Q: An arginine on a strand of the target, single-stranded DNA-binding protein, pairs with two aspartates of a nanobody binder.

The target is: MNLNKVFLIGRVASDIEMLTTQTGRKVCKISLATNRYWKGQDGSKREEATFHSVVLWERLADVVNSYSSKGSVLLIEGRIQNRSYEDKEGRKRYISEVIAENVQLGPRASSQVPGKKTEEREEELPVIDEDEIDIKDIPF

The starting binder is: QVQLQESGGGLVQAGGSLRLSCAASGSIGDIDFMGWYRQAPGKQREFVAISDLFDPDYAGSVKGRFTISRDNAKNTVYLQMNSLEPEDTAVYYCNVPVPGREYWGQGTQVTVSA

The two are predicted to dock like this:
């Protein structure tokens, strides 16, 4: 029995970096900020921001690159991928990422619409391929 | 199998700059990590820099002076070396670490004269 699922609603906190790999696959990476609020033992209000590295492949990369920007709200459904590499001396470096499996665009608050007439794209786009995505289909 | 070819080494005066290149070829698909190591005479090989598709990481001794970058469409990695010092003199090796296997280039000599 196995489960690796992550759900995040947060704000894009980085520029959106879009690349194409040697085999022609599209990929983009964002930093997504989420906030946590609680009361400390002394009654003080506590706040913690967490920045998640989110990697999006293929059409999910296209959607995020085309319809979001720094400050945009996104719902990310995905999985955790932990990677490491090791030099000859055994020194390890660690990378933790969320690999997106589905994305939903948040409402636009006071956004500047990139370009001009985007109504058709906004109306038609919020439903991006979701939980029927086989884990094998996207990722790494 | 992956084959790695470095280029761009040479002799430069202290304070100068060089740019190394490493092209990966062979029957491996998209390469995740590409990096640079160096080995000075009489010393152990040491980490210099590595990058996945997006983000670099550096050894402390080169941070701020060296910049790794990639052309992911060509599976090619670059190392821009600025403000070179005599202690940067070494053979520089391209490295592609894949789980269970590592690939190395033949190395390119960088010599920094005082």
């Amino acid at each position: 029995m196995n489960l690796n699922k992550v759900f995040l609603i947060g704000r894009v906190a980085s520029d959106i970096e879009m690349l194409t790999t040697q085999t022609g696959r599209k990929v983009c990476k964002i930093s997504l900020a989420t906030n946590r609020y609680w009361k400390g033992q002394d009654g003080s209000k506590r706040e913690e921001a967490t920045f998640h590295s989110v990697v999006l492949w293929e059409r999910l990369a296209d959607v995020v690159n085309s319809y979001s920007s720094k400050g945009s709200v996104l719902l990310i459904e995905g999985r955790i991928q932990n990677r490491s590499y090791e030099d000859k001396e055994g020194r390890k470096r660690y990378i933790s990422e969320v690999i997106a499996e589905n994305v939903q665009l948040g409402p636009r608050a006071s956004s500047q619409v990139p370009g001009k007439k985007t109504e058709e794209r906004e109306e038609e786009l919020p439903v991006i391929d979701e939980d029927e995505i086989d884990i094998k289909d996207i990722p790494f | 199998q992956v084959q790695l070819q470095e280029s761009g080494g040479g002799l430069v005066q202290a304070g100068g700059s060089l740019r190394l290149s490493c092209a990966a070829s062979g029957s491996i698909g998209d390469i995740d990590f590409m990096g640079w190591y160096r080995q000075a005479p009489g010393k152990q090989r040491e980490f210099v820099a590595i990058s996945d598709l997006f983000d670099p990481d550096y050894a402390g001794s080169v941070k701020g002076r060296f910049t790794i970058s990639r052309d992911n469409a060509k599976n090619t990695v670059y190392l821009q070396m600025n403000s070179l010092e005599p202690e940067d003199t070494a053979v520089y090796y391209c490295n592609v670490p894949v789980p269970g296997r590592e690939y190395w280039g033949q190395g390119t000599q960088v010599t920094v004269s005082a």

What else meets at this interface?

A: Around that arginine, Arg83, the binder's CDR1 and CDR2 loops and part of its framework contact the target's strands and loops. Numbering runs sequentially along each chain, without an antibody scheme. All structures and outcomes here are computed, not measured.

Q: Does Phe33Glu + Phe54Arg help or hurt binding?

A: It hurts predicted binding greatly, so the start remains the running best. Binder Phe33 rests against target Tyr85 and Ile95, and Phe54 against target Glu17, Leu19, Val27, Cys28 and Lys29. The variant has no reliable placement, perhaps because charges suit these partly hydrophobic patches poorly.

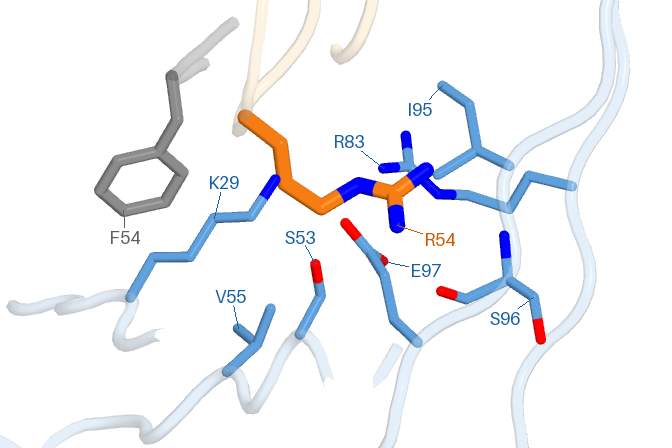
Phe54Arg overlaid on the earlier pose, old side chain gray and new orange, with target Lys29, Arg83 and Glu97 in blue. In every panel, a dashed line is a polar contact in that particular model; the text follows the consensus of the predictions, so the two can differ.

Q: Does Gly29Arg + Phe54Ser lose affinity?

A: Yes, predicted affinity falls sharply, and the pose becomes uncertain. Binder Gly29 only grazes target Gln22 and Thr23. Arginine might crowd that loop, while serine probably leaves much of Phe54's patch uncovered.

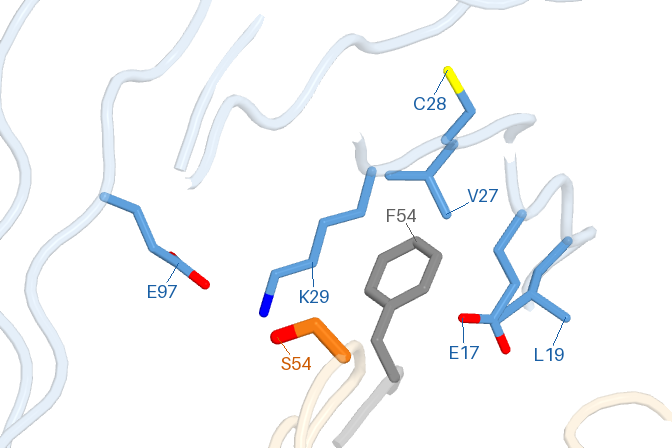
Phe54Ser on the earlier pose, with target Leu19, Val27 and Lys29.

Q: Does Phe54Tyr + Asp57Val outperform the running best?

A: No, it is predicted to underperform badly, with no dependable pose. In CDR2, Asp57 hydrogen-bonds to target Tyr85 and forms a salt bridge with Arg93. Valine can do neither, but tyrosine's added hydroxyl could equally be responsible.

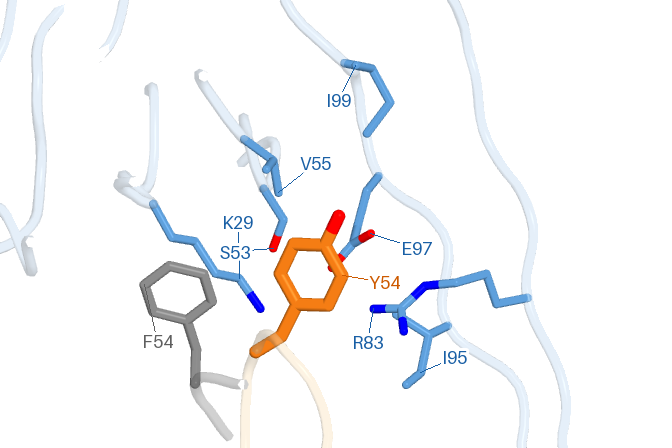
Phe54Tyr on the earlier pose, with target Lys29, Arg83 and Glu97.

Q: Is Asp55Leu + Asp57Gln going to bind worse?

A: Yes, far worse in the prediction. These CDR2 aspartates pair with target Lys29 and Arg93 respectively. Removing both charges may explain why the variant cannot be placed reliably.

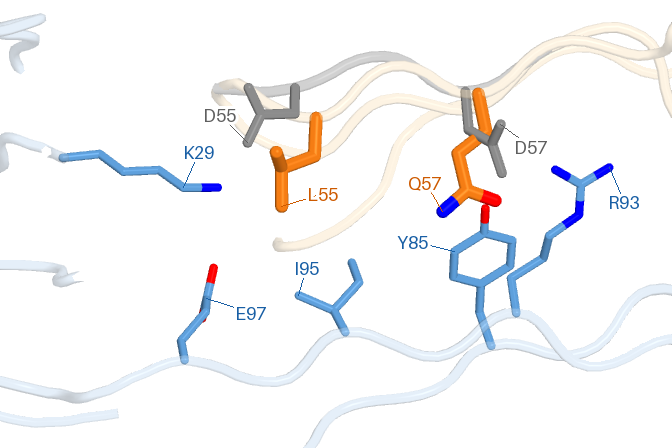
Asp55Leu + Asp57Gln on the earlier pose, with target Lys29, Tyr85 and Arg93.

Q: Does Asp57Tyr + Ala59Asp help or hurt?

A: It helps predicted binding, and both changes enter the running best. Binder Tyr57 trades aspartate's polar contacts for packing against target Tyr85 and Ile95. Binder Asp59 forms a salt bridge with target Lys88, where alanine has no steady partner. Framework Glu46 and Phe47 also gain contact with target Lys88 and Tyr85 respectively. Either change could supply the benefit.

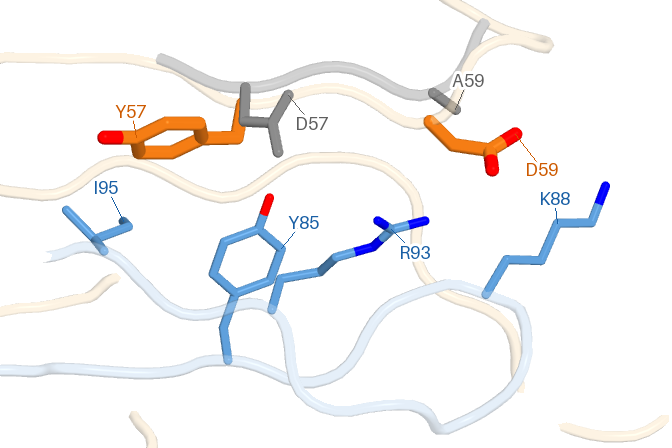
Asp57Tyr + Ala59Asp, with target Tyr85, Lys88, Arg93 and Ile95.

Q: Does Phe33Pro + Asp59Arg lose affinity?

A: Yes, a large loss is predicted, with no trustworthy pose. Proline removes a ring lying against target Arg83, Ser84, Tyr85 and Ile95, and may distort CDR1. Arginine probably repels Asp59's target partner, Lys88.

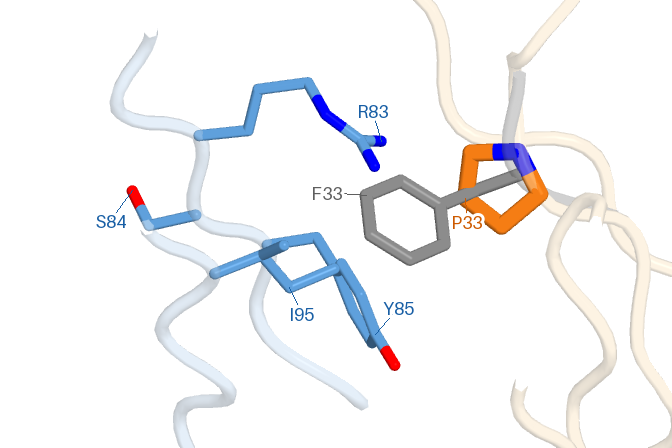
Phe33Pro, with target Arg83, Ser84, Tyr85 and Ile95.

Q: Is it fair to say Phe33Trp + Asp52Arg outperforms the running best?

A: No, its predicted binding is far weaker and its placement unclear. Binder Phe33 and Asp52 both touch target Arg83, the aspartate through a salt bridge. A larger ring may crowd that spot, and a positive charge may be repelled.

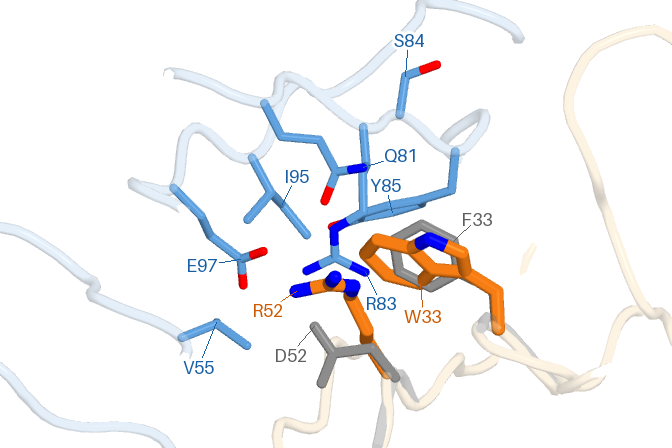
Phe33Trp + Asp52Arg on the earlier pose, with target Arg83, Tyr85 and Glu97.

Q: Is Asp30Glu + Phe33Leu going to bind worse?

A: No, it is predicted to bind far better and becomes the running best. In CDR1, the longer Glu30 keeps hydrogen bonds to target Thr21 and Thr23 and reaches target Trp57, giving up the Arg25 salt bridge and the bonds to the target backbone. Of phenylalanine's partners, Leu33 keeps only Arg83.

Binder Asp52 gains a salt bridge to target Lys29, and binder Leu53 meets target Trp57. Binder Asp52 and Tyr57 lose packing against target Arg83 and Tyr85 respectively. The loops may settle into a better fit, though this step cannot separate the two changes.

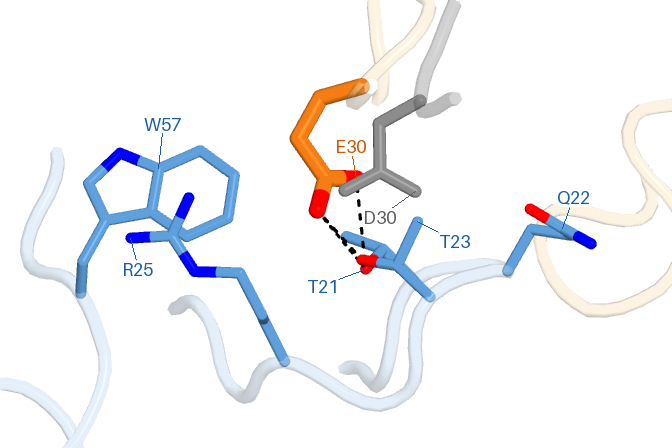
Asp30Glu, with target Thr21, Thr23, Arg25 and Trp57.

Q: Does Asp32Asn + Ile50Phe help or hurt?

A: It hurts modelled binding severely, leaving the pose unresolved. Asparagine cannot keep binder Asp32's salt bridge to target Arg83, and phenylalanine may fit poorly where binder Ile50 meets target Tyr85.

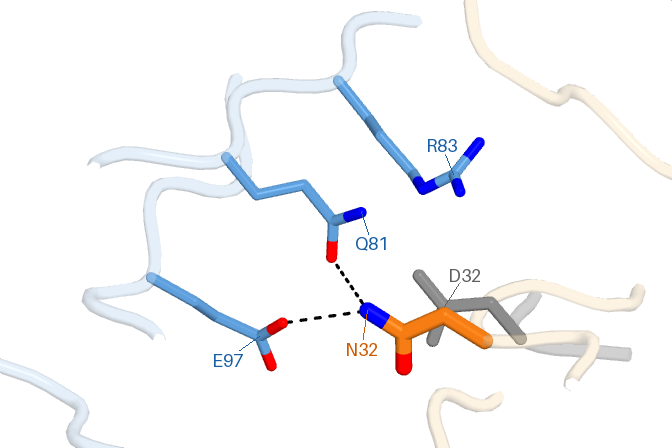
Asp32Asn, with target Gln81, Arg83 and Glu97.

Q: Does Glu30Phe + Tyr57Leu lose affinity?

A: Yes, computed affinity drops steeply, and no reliable pose emerges. Phenylalanine cannot make Glu30's hydrogen bonds to the target threonines, and leucine may not reach target Ile95 as binder Tyr57 does.

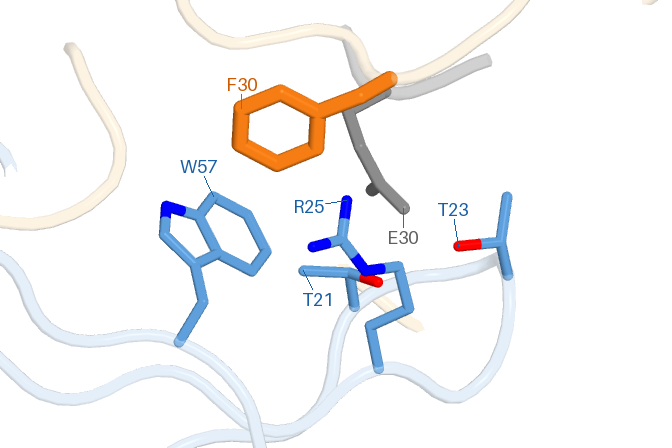
Glu30Phe on the earlier pose, with target Thr21, Thr23 and Trp57.

Q: Does Phe54Tyr + Asp55Val outperform the running best?

A: No, it is predicted to fall far short. Binder Tyr54 hydrogen-bonds to the target backbone at Glu17 and Lys29 but loses packing against Glu17, Val27 and Cys28. Val55 forfeits the salt bridge to target Lys29, and binder Leu53 leaves target Trp57. These losses apparently outweigh the gains, which include binder Tyr57 touching target Tyr85 and binder Asn75 hydrogen-bonding to target Gln22.

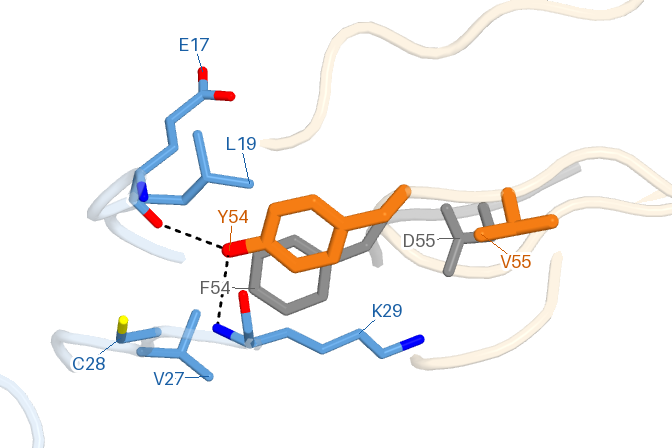
Phe54Tyr + Asp55Val, with target Glu17, Leu19, Val27 and Lys29.

Q: Is Ile50Asp + Asp52Glu going to bind worse?

A: Yes, much worse by prediction, with placement in doubt. Aspartate puts a charge where Ile50 lies against target Tyr85. Glutamate keeps Asp52's charge but may be too long to bridge target Lys29 and Arg83.

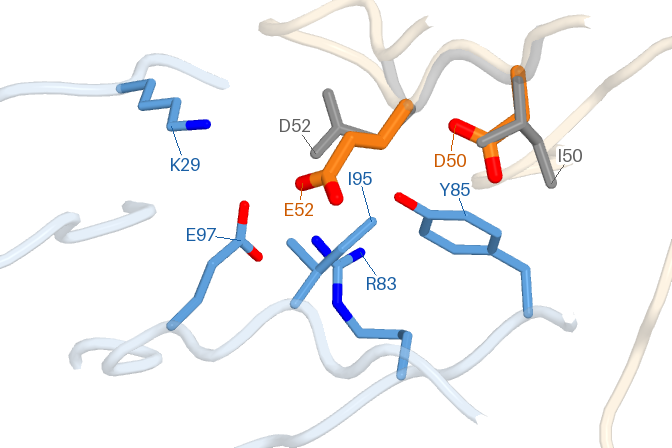
Ile50Asp + Asp52Glu on the earlier pose, with target Lys29, Arg83 and Tyr85.

Q: Does Asp32His + Pro97Tyr help or hurt?

A: It hurts predicted binding greatly, and the pose is uncertain. Histidine removes an acidic partner of target Arg83. Pro97, in CDR3, only brushes target Ser84, so its contacts explain little.

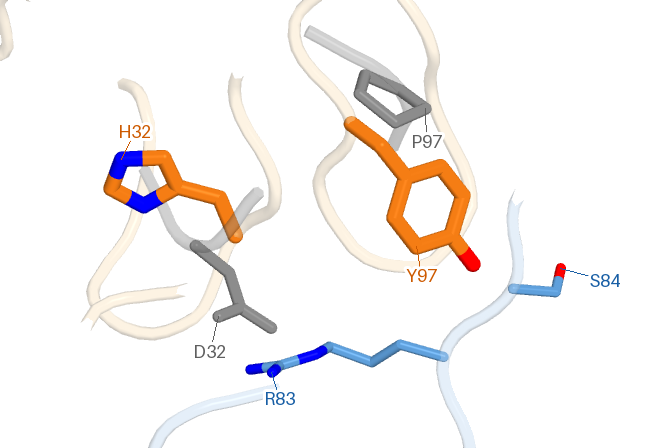
Asp32His + Pro97Tyr, with target Arg83 and Ser84.

Q: Does Ile50Leu + Asp59Tyr lose affinity?

A: Yes, the expected loss is large, with no settled pose. Tyrosine lacks the charge that pairs with target Lys88, and leucine's different branching may suit target Tyr85 less well.

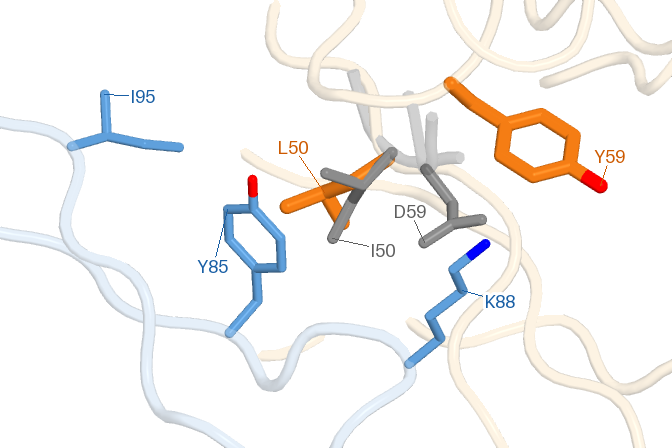
Ile50Leu + Asp59Tyr, with target Tyr85, Lys88 and Ile95.

Q: Does Leu33Ile + Asp59Glu outperform the running best?

A: No, it is predicted to underperform by far and cannot be placed with confidence. Both changes preserve the chemistry facing target Arg83 and Lys88, which suggests that shape or reach matters at one or both positions.

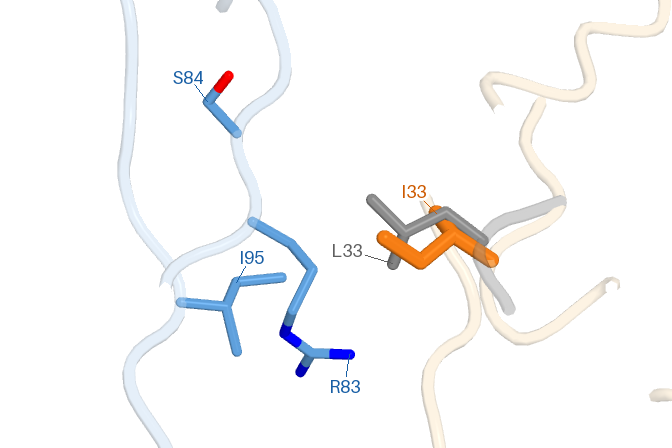
Leu33Ile on the earlier pose, with target Arg83, Ser84 and Ile95.

Q: Is Ile50Val + Phe54Gln going to bind worse?

A: Yes, modelled binding is far worse and the pose unreliable. Valine offers target Tyr85 less surface, and polar glutamine probably covers target Leu19 and Val27 poorly compared with phenylalanine.

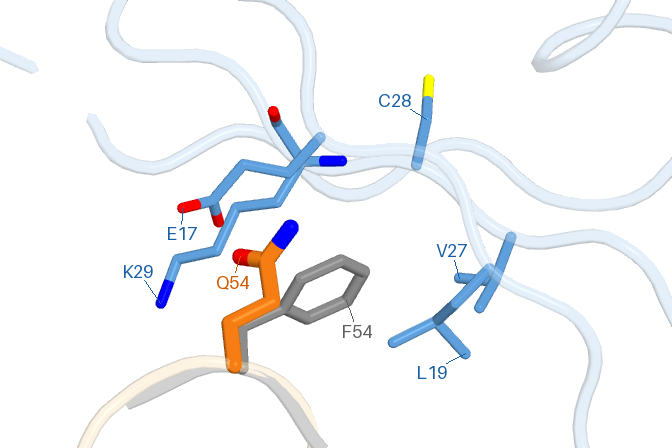
Phe54Gln on the earlier pose, with target Leu19, Val27 and Lys29.

Q: Which design is best overall?

A: The one carrying Asp30Glu + Phe33Leu + Asp57Tyr + Ala59Asp, which has a confidently modelled interface and is predicted to bind far better than the start.

Its sequence is: QVQLQESGGGLVQAGGSLRLSCAASGSIGEIDLMGWYRQAPGKQREFVAISDLFDPYYDGSVKGRFTISRDNAKNTVYLQMNSLEPEDTAVYYCNVPVPGREYWGQGTQVTVSA

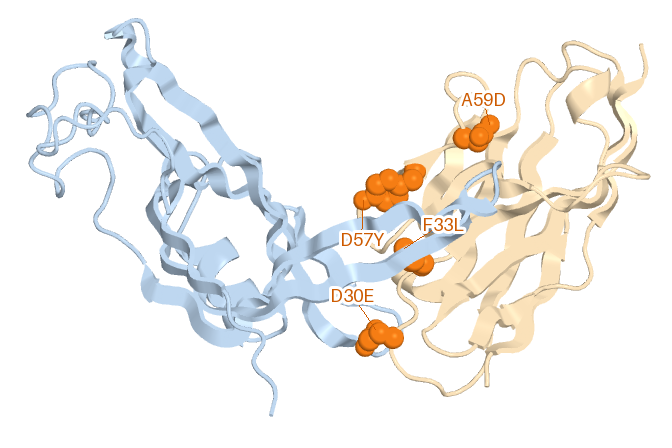
The final complex, target pale blue and binder pale orange, with side chains that differ from the start as orange spheres.

Q: What does this target want from a binder?

A: The predictions favor aspartates facing its positive charges: binder Asp32 at target Arg83, Asp52 between Arg83 and Lys29, Asp55 at Lys29, and Asp59, joined by framework Glu46, at Lys88. They also favor binder Glu30 reaching target Thr21, Thr23 and Trp57.

For packing, they favor binder Phe54 on the target's Leu19 and Val27 patch, Leu33 on Arg83, Ile50 and Phe47 on Tyr85, Leu53 on Trp57, and Tyr57 on Ile95.

They disfavor neutralizing or reversing those acids, making position 54 more polar, and replacing Ile50, and even conservative swaps can fare badly. Since every step pairs two changes, each preference at a single position remains an inference.